A nanobody against an ImmA/IrrE family metallo-endopeptidase from Mogibacterium

This site posed a problem of mixed chemistry. Its helices and loops set nonpolar side chains beside amides, an arginine and accessible backbone groups, so a binder had to cover greasy surface without stranding polar atoms that would otherwise bond to water. The target was an ImmA/IrrE family metallo-endopeptidase from Mogibacterium, or possibly one domain of it, and the binder was a nanobody of 119 residues.

Target sequence: MTRYEKLLAEYEDRVSVYERPSLIDGFIIDDCILINTHLTESEKLCILAEELGHYETSVGDLTFLDSIPKLKQEYRARKWGIEKICPYSTIQTAISNGCSNVYELSEELDLSVNFLNEALRYYNFI

Starting nanobody: QVQLVESGGGLVQPGGSLRLSCAASGSTSGLSLMGWYRQAPGEQRESVASMNDDGIPYYADSVKGRFTISRDNAKNTVALQMNSLKPEDTAVYYCHAIIDRRDDFEVYWGQGTQVTVSS

All structures and outcomes described here came from computation, and none was measured at the bench. Residues are numbered sequentially along each chain, not by an antibody convention. Every replacement was made in the binder, and each variant was compared with the parent sequence, meaning the best design up to that point.

In the starting model, the binder's CDR1 met the target's F125, its CDR2 lay against Y88, Q92 and N124, and its CDR3 spread over a patch around V102. Framework residues covered the target helix carrying Q92, I95 and S96.

The first variant combined S32L in CDR1 with D104S in CDR3. The binder's S32 had hydrogen-bonded to the backbone of target F125, while its D104 had bonded to the backbone of target V102 and rested against N101, V102 and Y103. The variant ranked far worse, and no reliable binding mode emerged. Leucine has no hydroxyl and serine reaches less far than aspartate, so either polar attachment may have been disturbed.

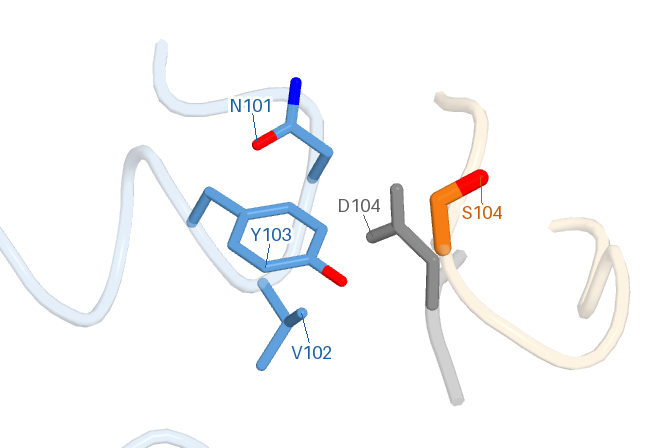
D104S, with the variant laid onto the earlier pose, shows the old side chain in gray, the new one in orange, and target N101, V102 and Y103 in blue. In every panel, a dashed line is a polar contact in that particular model; some don't hold up in repeat predictions, and the text doesn't count them.

I56S and Y58A were made together in CDR2. I56 had only grazed the target's N124, whereas Y58 had lain against Y88 and Q92 and hydrogen-bonded to the latter. Predicted binding was weaker. S56 made no consistent contact, and A58 just brushed Y88. Removing the aromatic ring probably left too little side chain to cover that part of the helix.

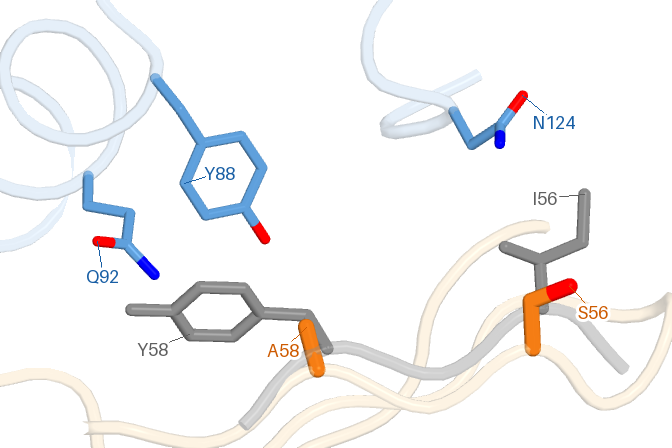
Y58A and I56S are shown with target Y88, Q92 and N124.

S32F, Y58L and F105L touched all three CDRs. Besides the serine's bond to F125 and the tyrosine's contacts with Y88 and Q92, they involved the binder's F105, which had nestled among target S100, N101, V102, L105 and L120. This combination was predicted to bind much more weakly and could not be placed with confidence. Leucine may have underfilled the space around F105, although the other replacements also removed hydrogen-bonding groups.

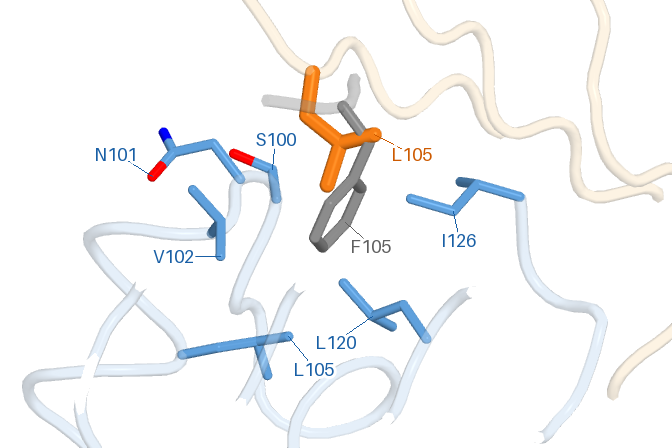
F105L is laid onto the earlier pose, near target V102, L105 and L120.

Another variant paired I56V, at the marginal contact with target N124, with F105Y, at the ring lying among V102, L105 and L120. Modest as the chemical changes were, it ranked far worse and gave no dependable pose. The added hydroxyl was the likelier cause, since it would need both room and a polar partner in largely nonpolar surroundings.

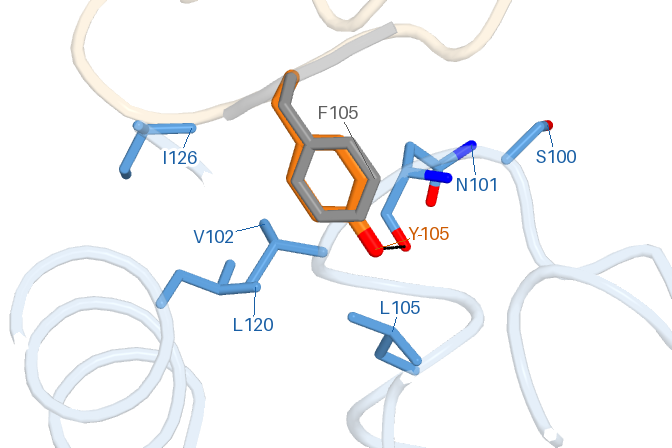
F105Y is shown with target S100, V102, L105 and L120.

S32T, S50T and I98P came next. S32 had bonded to the target's F125 backbone, S50 in CDR2 had skimmed Y88, and I98 in CDR3 had leaned on F125. The result was a much worse ranking, with the binder's position left uncertain. Proline could have distorted the base of CDR3, or threonine's extra methyl could have crowded a tight spot.

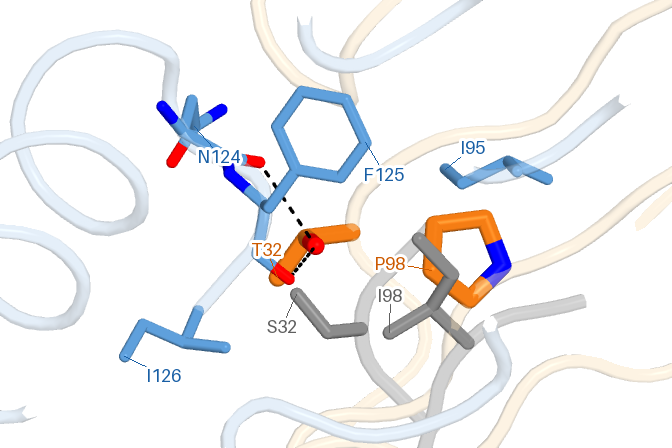
S32T and I98P appear with target N124, F125 and I126.

D100I, D103S and V107T all fell in CDR3. The binder's D100 had formed a salt bridge with target R121 and touched I126, and its D103 had lightly met V102 and N117. Its V107 had contacted target I95 and S100, with a backbone-to-backbone hydrogen bond to the serine. Far weaker binding was predicted, and no convincing complex formed. Removing both acids near R121 was one plausible cause, and bringing a hydroxyl up to I95 was another.

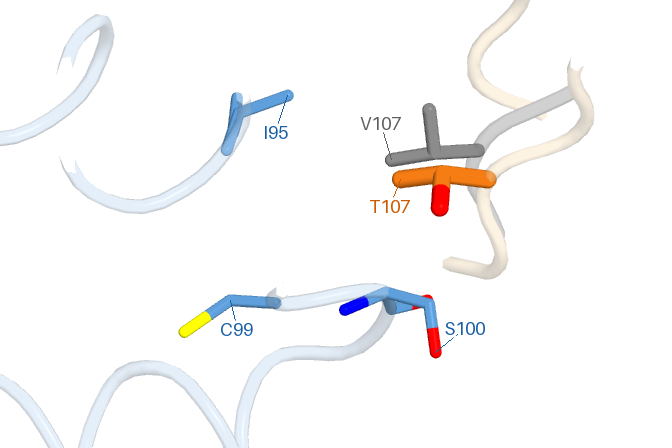
V107T is shown beside target I95, C99 and S100.

Y58R, D104N and V107P replaced the tyrosine on target Y88 and Q92, the aspartate bonded to the V102 backbone, and the valine on I95 and S100. This variant ranked better and became the parent sequence, carrying all three forward. R58 lay against Y88, N104 kept the bond to V102, and P107 rested on target S100, though proline had no backbone NH to donate. Elsewhere, the binder's D103 gained a backbone hydrogen bond to N117 and its F105 reached I95, while framework Y37 lost its bond to the Q92 backbone. Arginine suits an aromatic face, asparagine bonds without burying a charge, and proline stiffens a loop. Any of these may have helped.

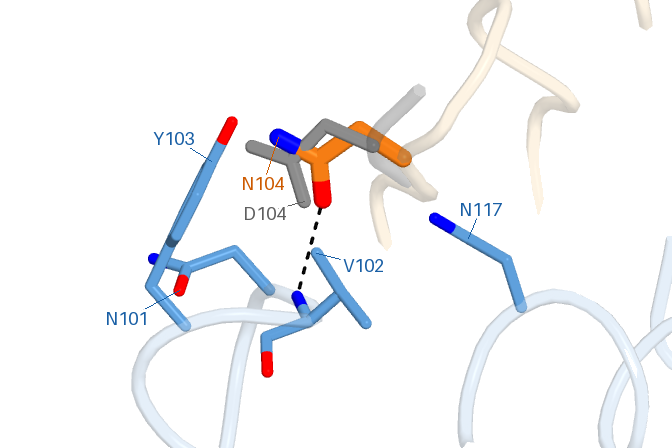
D104N is shown with target N101, V102, Y103 and N117.

R58K, D103E and F105H were then tried on that parent. R58 had covered target Y88, D103 had bonded through its backbone to N117, and F105 had filled the patch bounded by I95, V102, L105 and L120. The variant ranked far worse, without a trustworthy pose. Histidine's smaller, polar ring seemed a poor match for that patch, though the other replacements may have contributed.

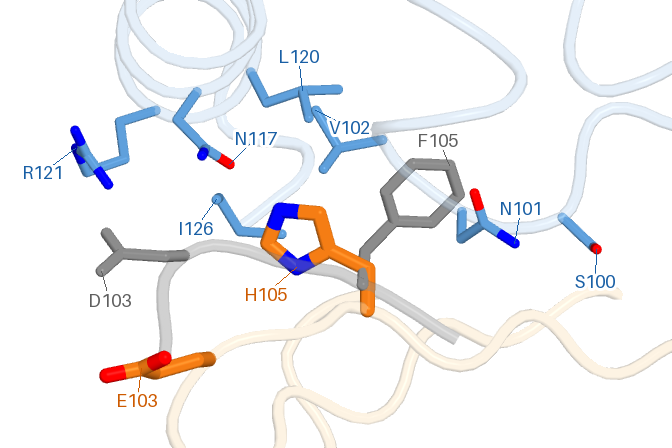
F105H and D103E are laid onto the earlier pose, with target V102, N117, L120 and R121.

S50A and D103V altered the serine at the edge of target Y88 and the aspartate whose backbone met N117. The pair was predicted to bind much more weakly. A50 still skimmed Y88, but V103 lost the bond to N117 and only brushed the target's Y103. Because that bond had come from the main chain, valine may have acted by changing the loop's shape, as well as by removing a charge near R121.

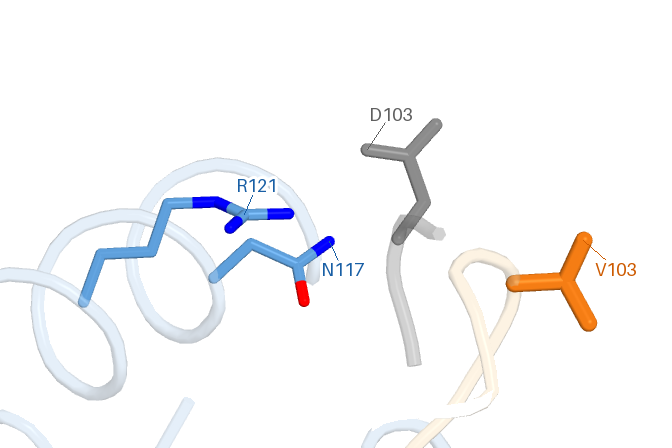
D103V is shown with target N117 and R121.

L33Y changed the CDR1 leucine lying on target F125, and D103L changed the same aspartate beside N117. Their ranking was far worse, and the model settled on no clear arrangement. Tyrosine may have been too bulky beside F125, while leucine again put a nonpolar group where the parent had an acid.

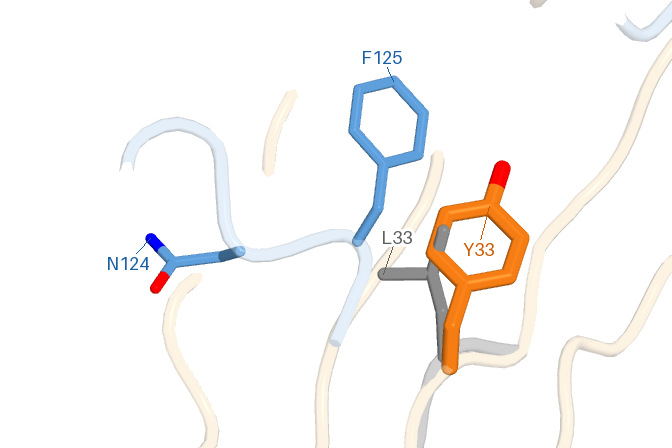
L33Y is laid onto the earlier pose, next to target N124 and F125.

L33I and N104R addressed the leucine on target F125 and the asparagine bonded to the V102 backbone. The ranking stayed about level, and the parent was retained. I33 still met F125, but R104 moved onto target S100 and the whole pose shifted. The binder's N52 gained packing and a hydrogen bond with Y88, and its Y37 traded S96 for Q92, while its I98 left F125 and its D100 left I126. Gains and losses apparently offset each other, so the bond to V102 was not indispensable in this altered pose.

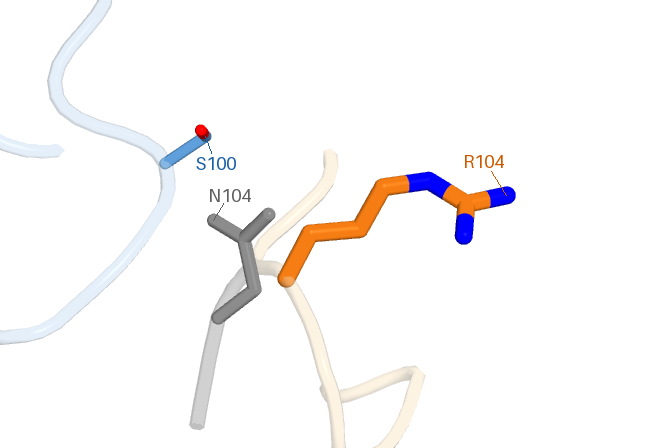
N104R is shown with target S100, the old binder having been laid onto the new pose.

D53K in CDR2 and R101L in CDR3 replaced residues that had made no consistent contact with the target. The variant was predicted to bind more tightly, and both replacements passed into the new parent sequence. Neither new side chain settled against the target, although the binder's S50 now hydrogen-bonded to Y88. Direct contacts did not explain the gain, which may have come from changes in loop shape or charge distribution.

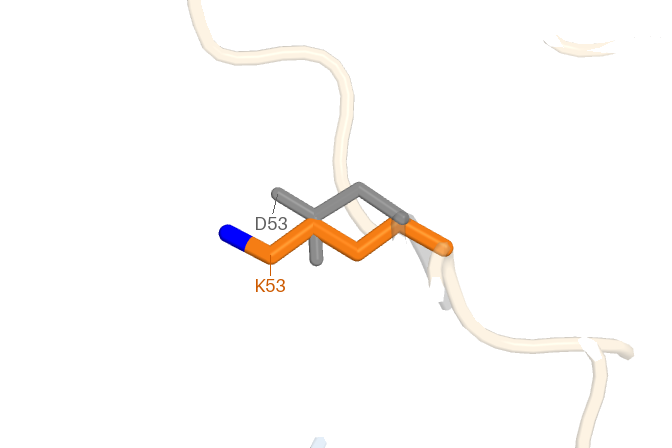
D53K is shown with no target residue close enough to be drawn.

N52T, D103L and N104G followed. N52 had rested on target N124, and N104 had bonded to the V102 backbone. In this parent, D103 both bonded to N117 and formed a salt bridge with R121. The variant ranked far worse and lacked a credible pose. Leucine could not keep the salt bridge, and glycine may have loosened the loop next to the binder's F105.

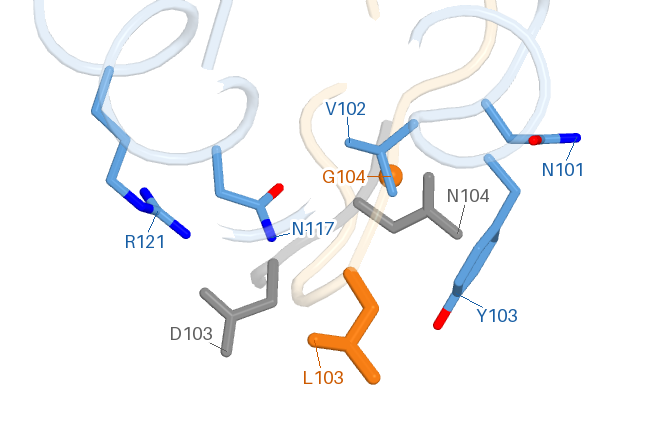
N104G and D103L are shown with target V102, N117 and R121.

L33Y was also combined with P107L, changing the leucine on target F125 and the proline on target S100. Predicted binding was much weaker, again with no well-defined complex. This repeated the earlier result with tyrosine at position 33 and strengthened the suspicion that it crowded the F125 contact.

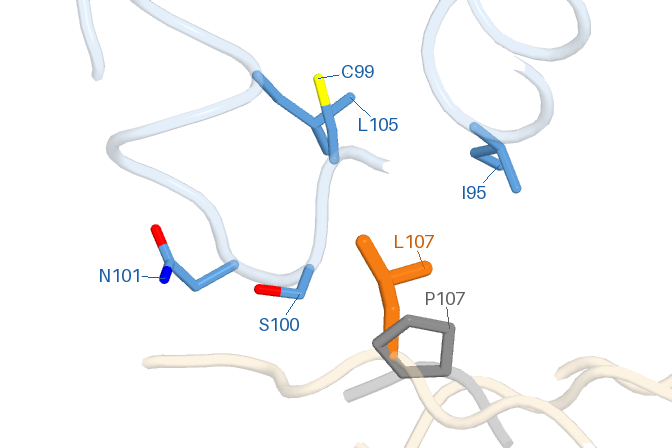
P107L is shown among target I95, C99, S100 and L105.

S50T and R58M both concerned target Y88, to which the serine had hydrogen-bonded and against which the arginine had lain. The variant ranked worse. T50 kept the hydrogen bond and M58 kept the packing, so the contacts offered no clear explanation. Methionine may have been a poorer partner for the ring than arginine's flat, charged tip.

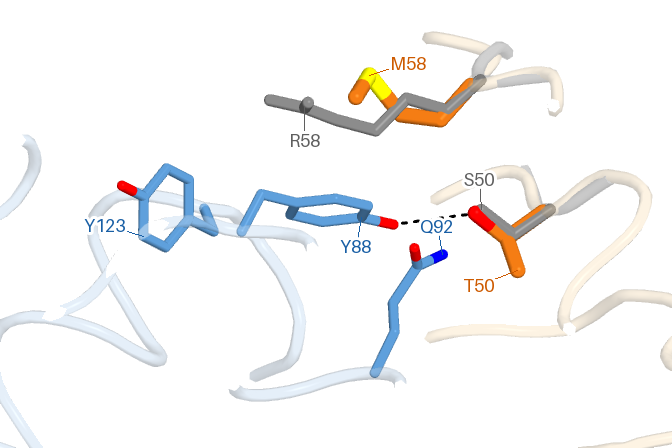
R58M and S50T appear with target Y88, Q92 and Y123.

S32R and N52S changed the serine bonded to the target's F125 backbone and the asparagine on neighboring N124. Much weaker binding was predicted, and the placement was unreliable. Arginine may not have fitted where a short hydroxyl side chain had approached the backbone, and serine at 52 may have covered N124 less well.

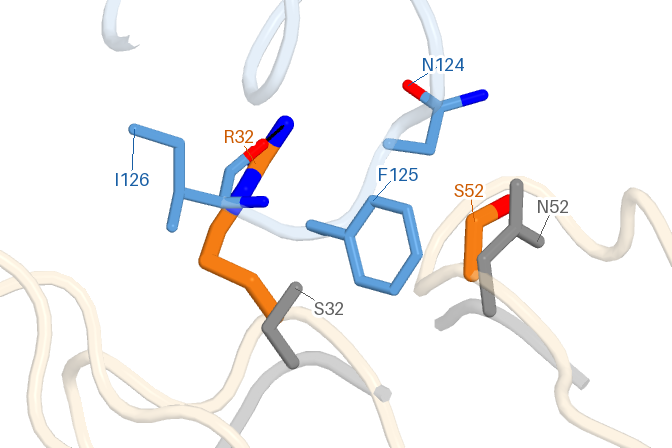
S32R and N52S are shown with target N124, F125 and I126.

N52D and P107L replaced the asparagine on target N124 and the proline on target S100. This variant ranked about the same, leaving the parent in place. D52 kept its packing and added a hydrogen bond to N124, and the binder's K53 bonded to N124 and the I126 backbone. L107 restored the backbone bond to S100 and reached I95, which the binder's Y37 also met and its F105 left. The added bonds brought no net gain, perhaps because they only replaced bonds to water. The tolerance of leucine here pointed further toward L33Y as the trouble in the earlier pairing.

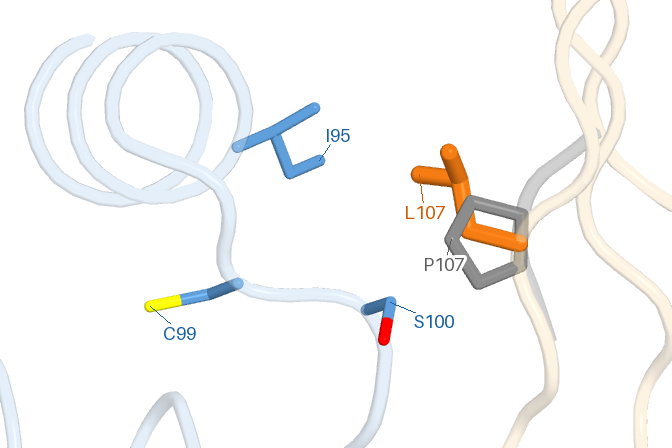
P107L is shown with target I95, C99 and S100.

The best design overall carried D53K, Y58R, R101L, D104N and V107P. It ranked far better than the starting nanobody, with moderate confidence in its predicted interface.

Final nanobody: QVQLVESGGGLVQPGGSLRLSCAASGSTSGLSLMGWYRQAPGEQRESVASMNKDGIPRYADSVKGRFTISRDNAKNTVALQMNSLKPEDTAVYYCHAIIDLRDNFEPYWGQGTQVTVSS

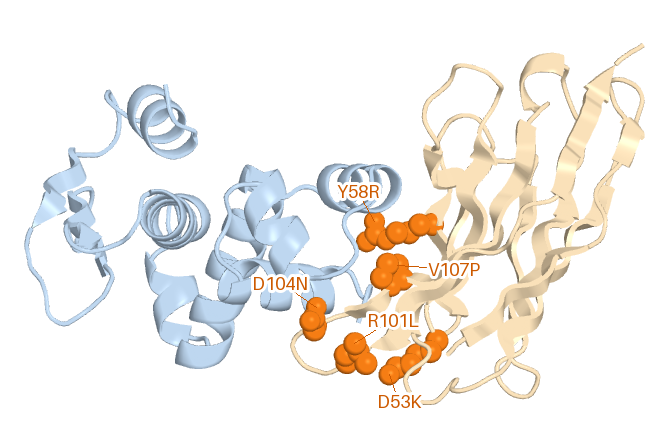
The whole final complex shows the target in pale blue and the binder in pale orange, with side chains that differ from the start as orange spheres.

The predictions favored a binder with phenylalanine at 105, seated among the target's I95, V102, L105 and L120, with polar support from the same loop. That support came from aspartate at 103, facing target N117 and R121, and asparagine at 104, bonded to the V102 backbone. Proline or leucine suited binder position 107, over target S100. At the target's C-terminal end, the predictions favored serine at 32 and leucine or isoleucine at 33 against F125, asparagine or aspartate at 52 against N124, and a retained aspartate at 100 beside I126. Target Y88 was best served by the binder's S50 and R58, while framework Y37, R45, S47 and W109 held the helix from Q92 to S96. K53 and L101 were favored as a pair, for no clear structural reason.

The predictions argued against smaller or more polar residues at binder position 105, larger ones at 32, tyrosine at 33, and nonpolar ones at 103. Every replacement was tested alongside others, so these preferences remain inferences from combinations.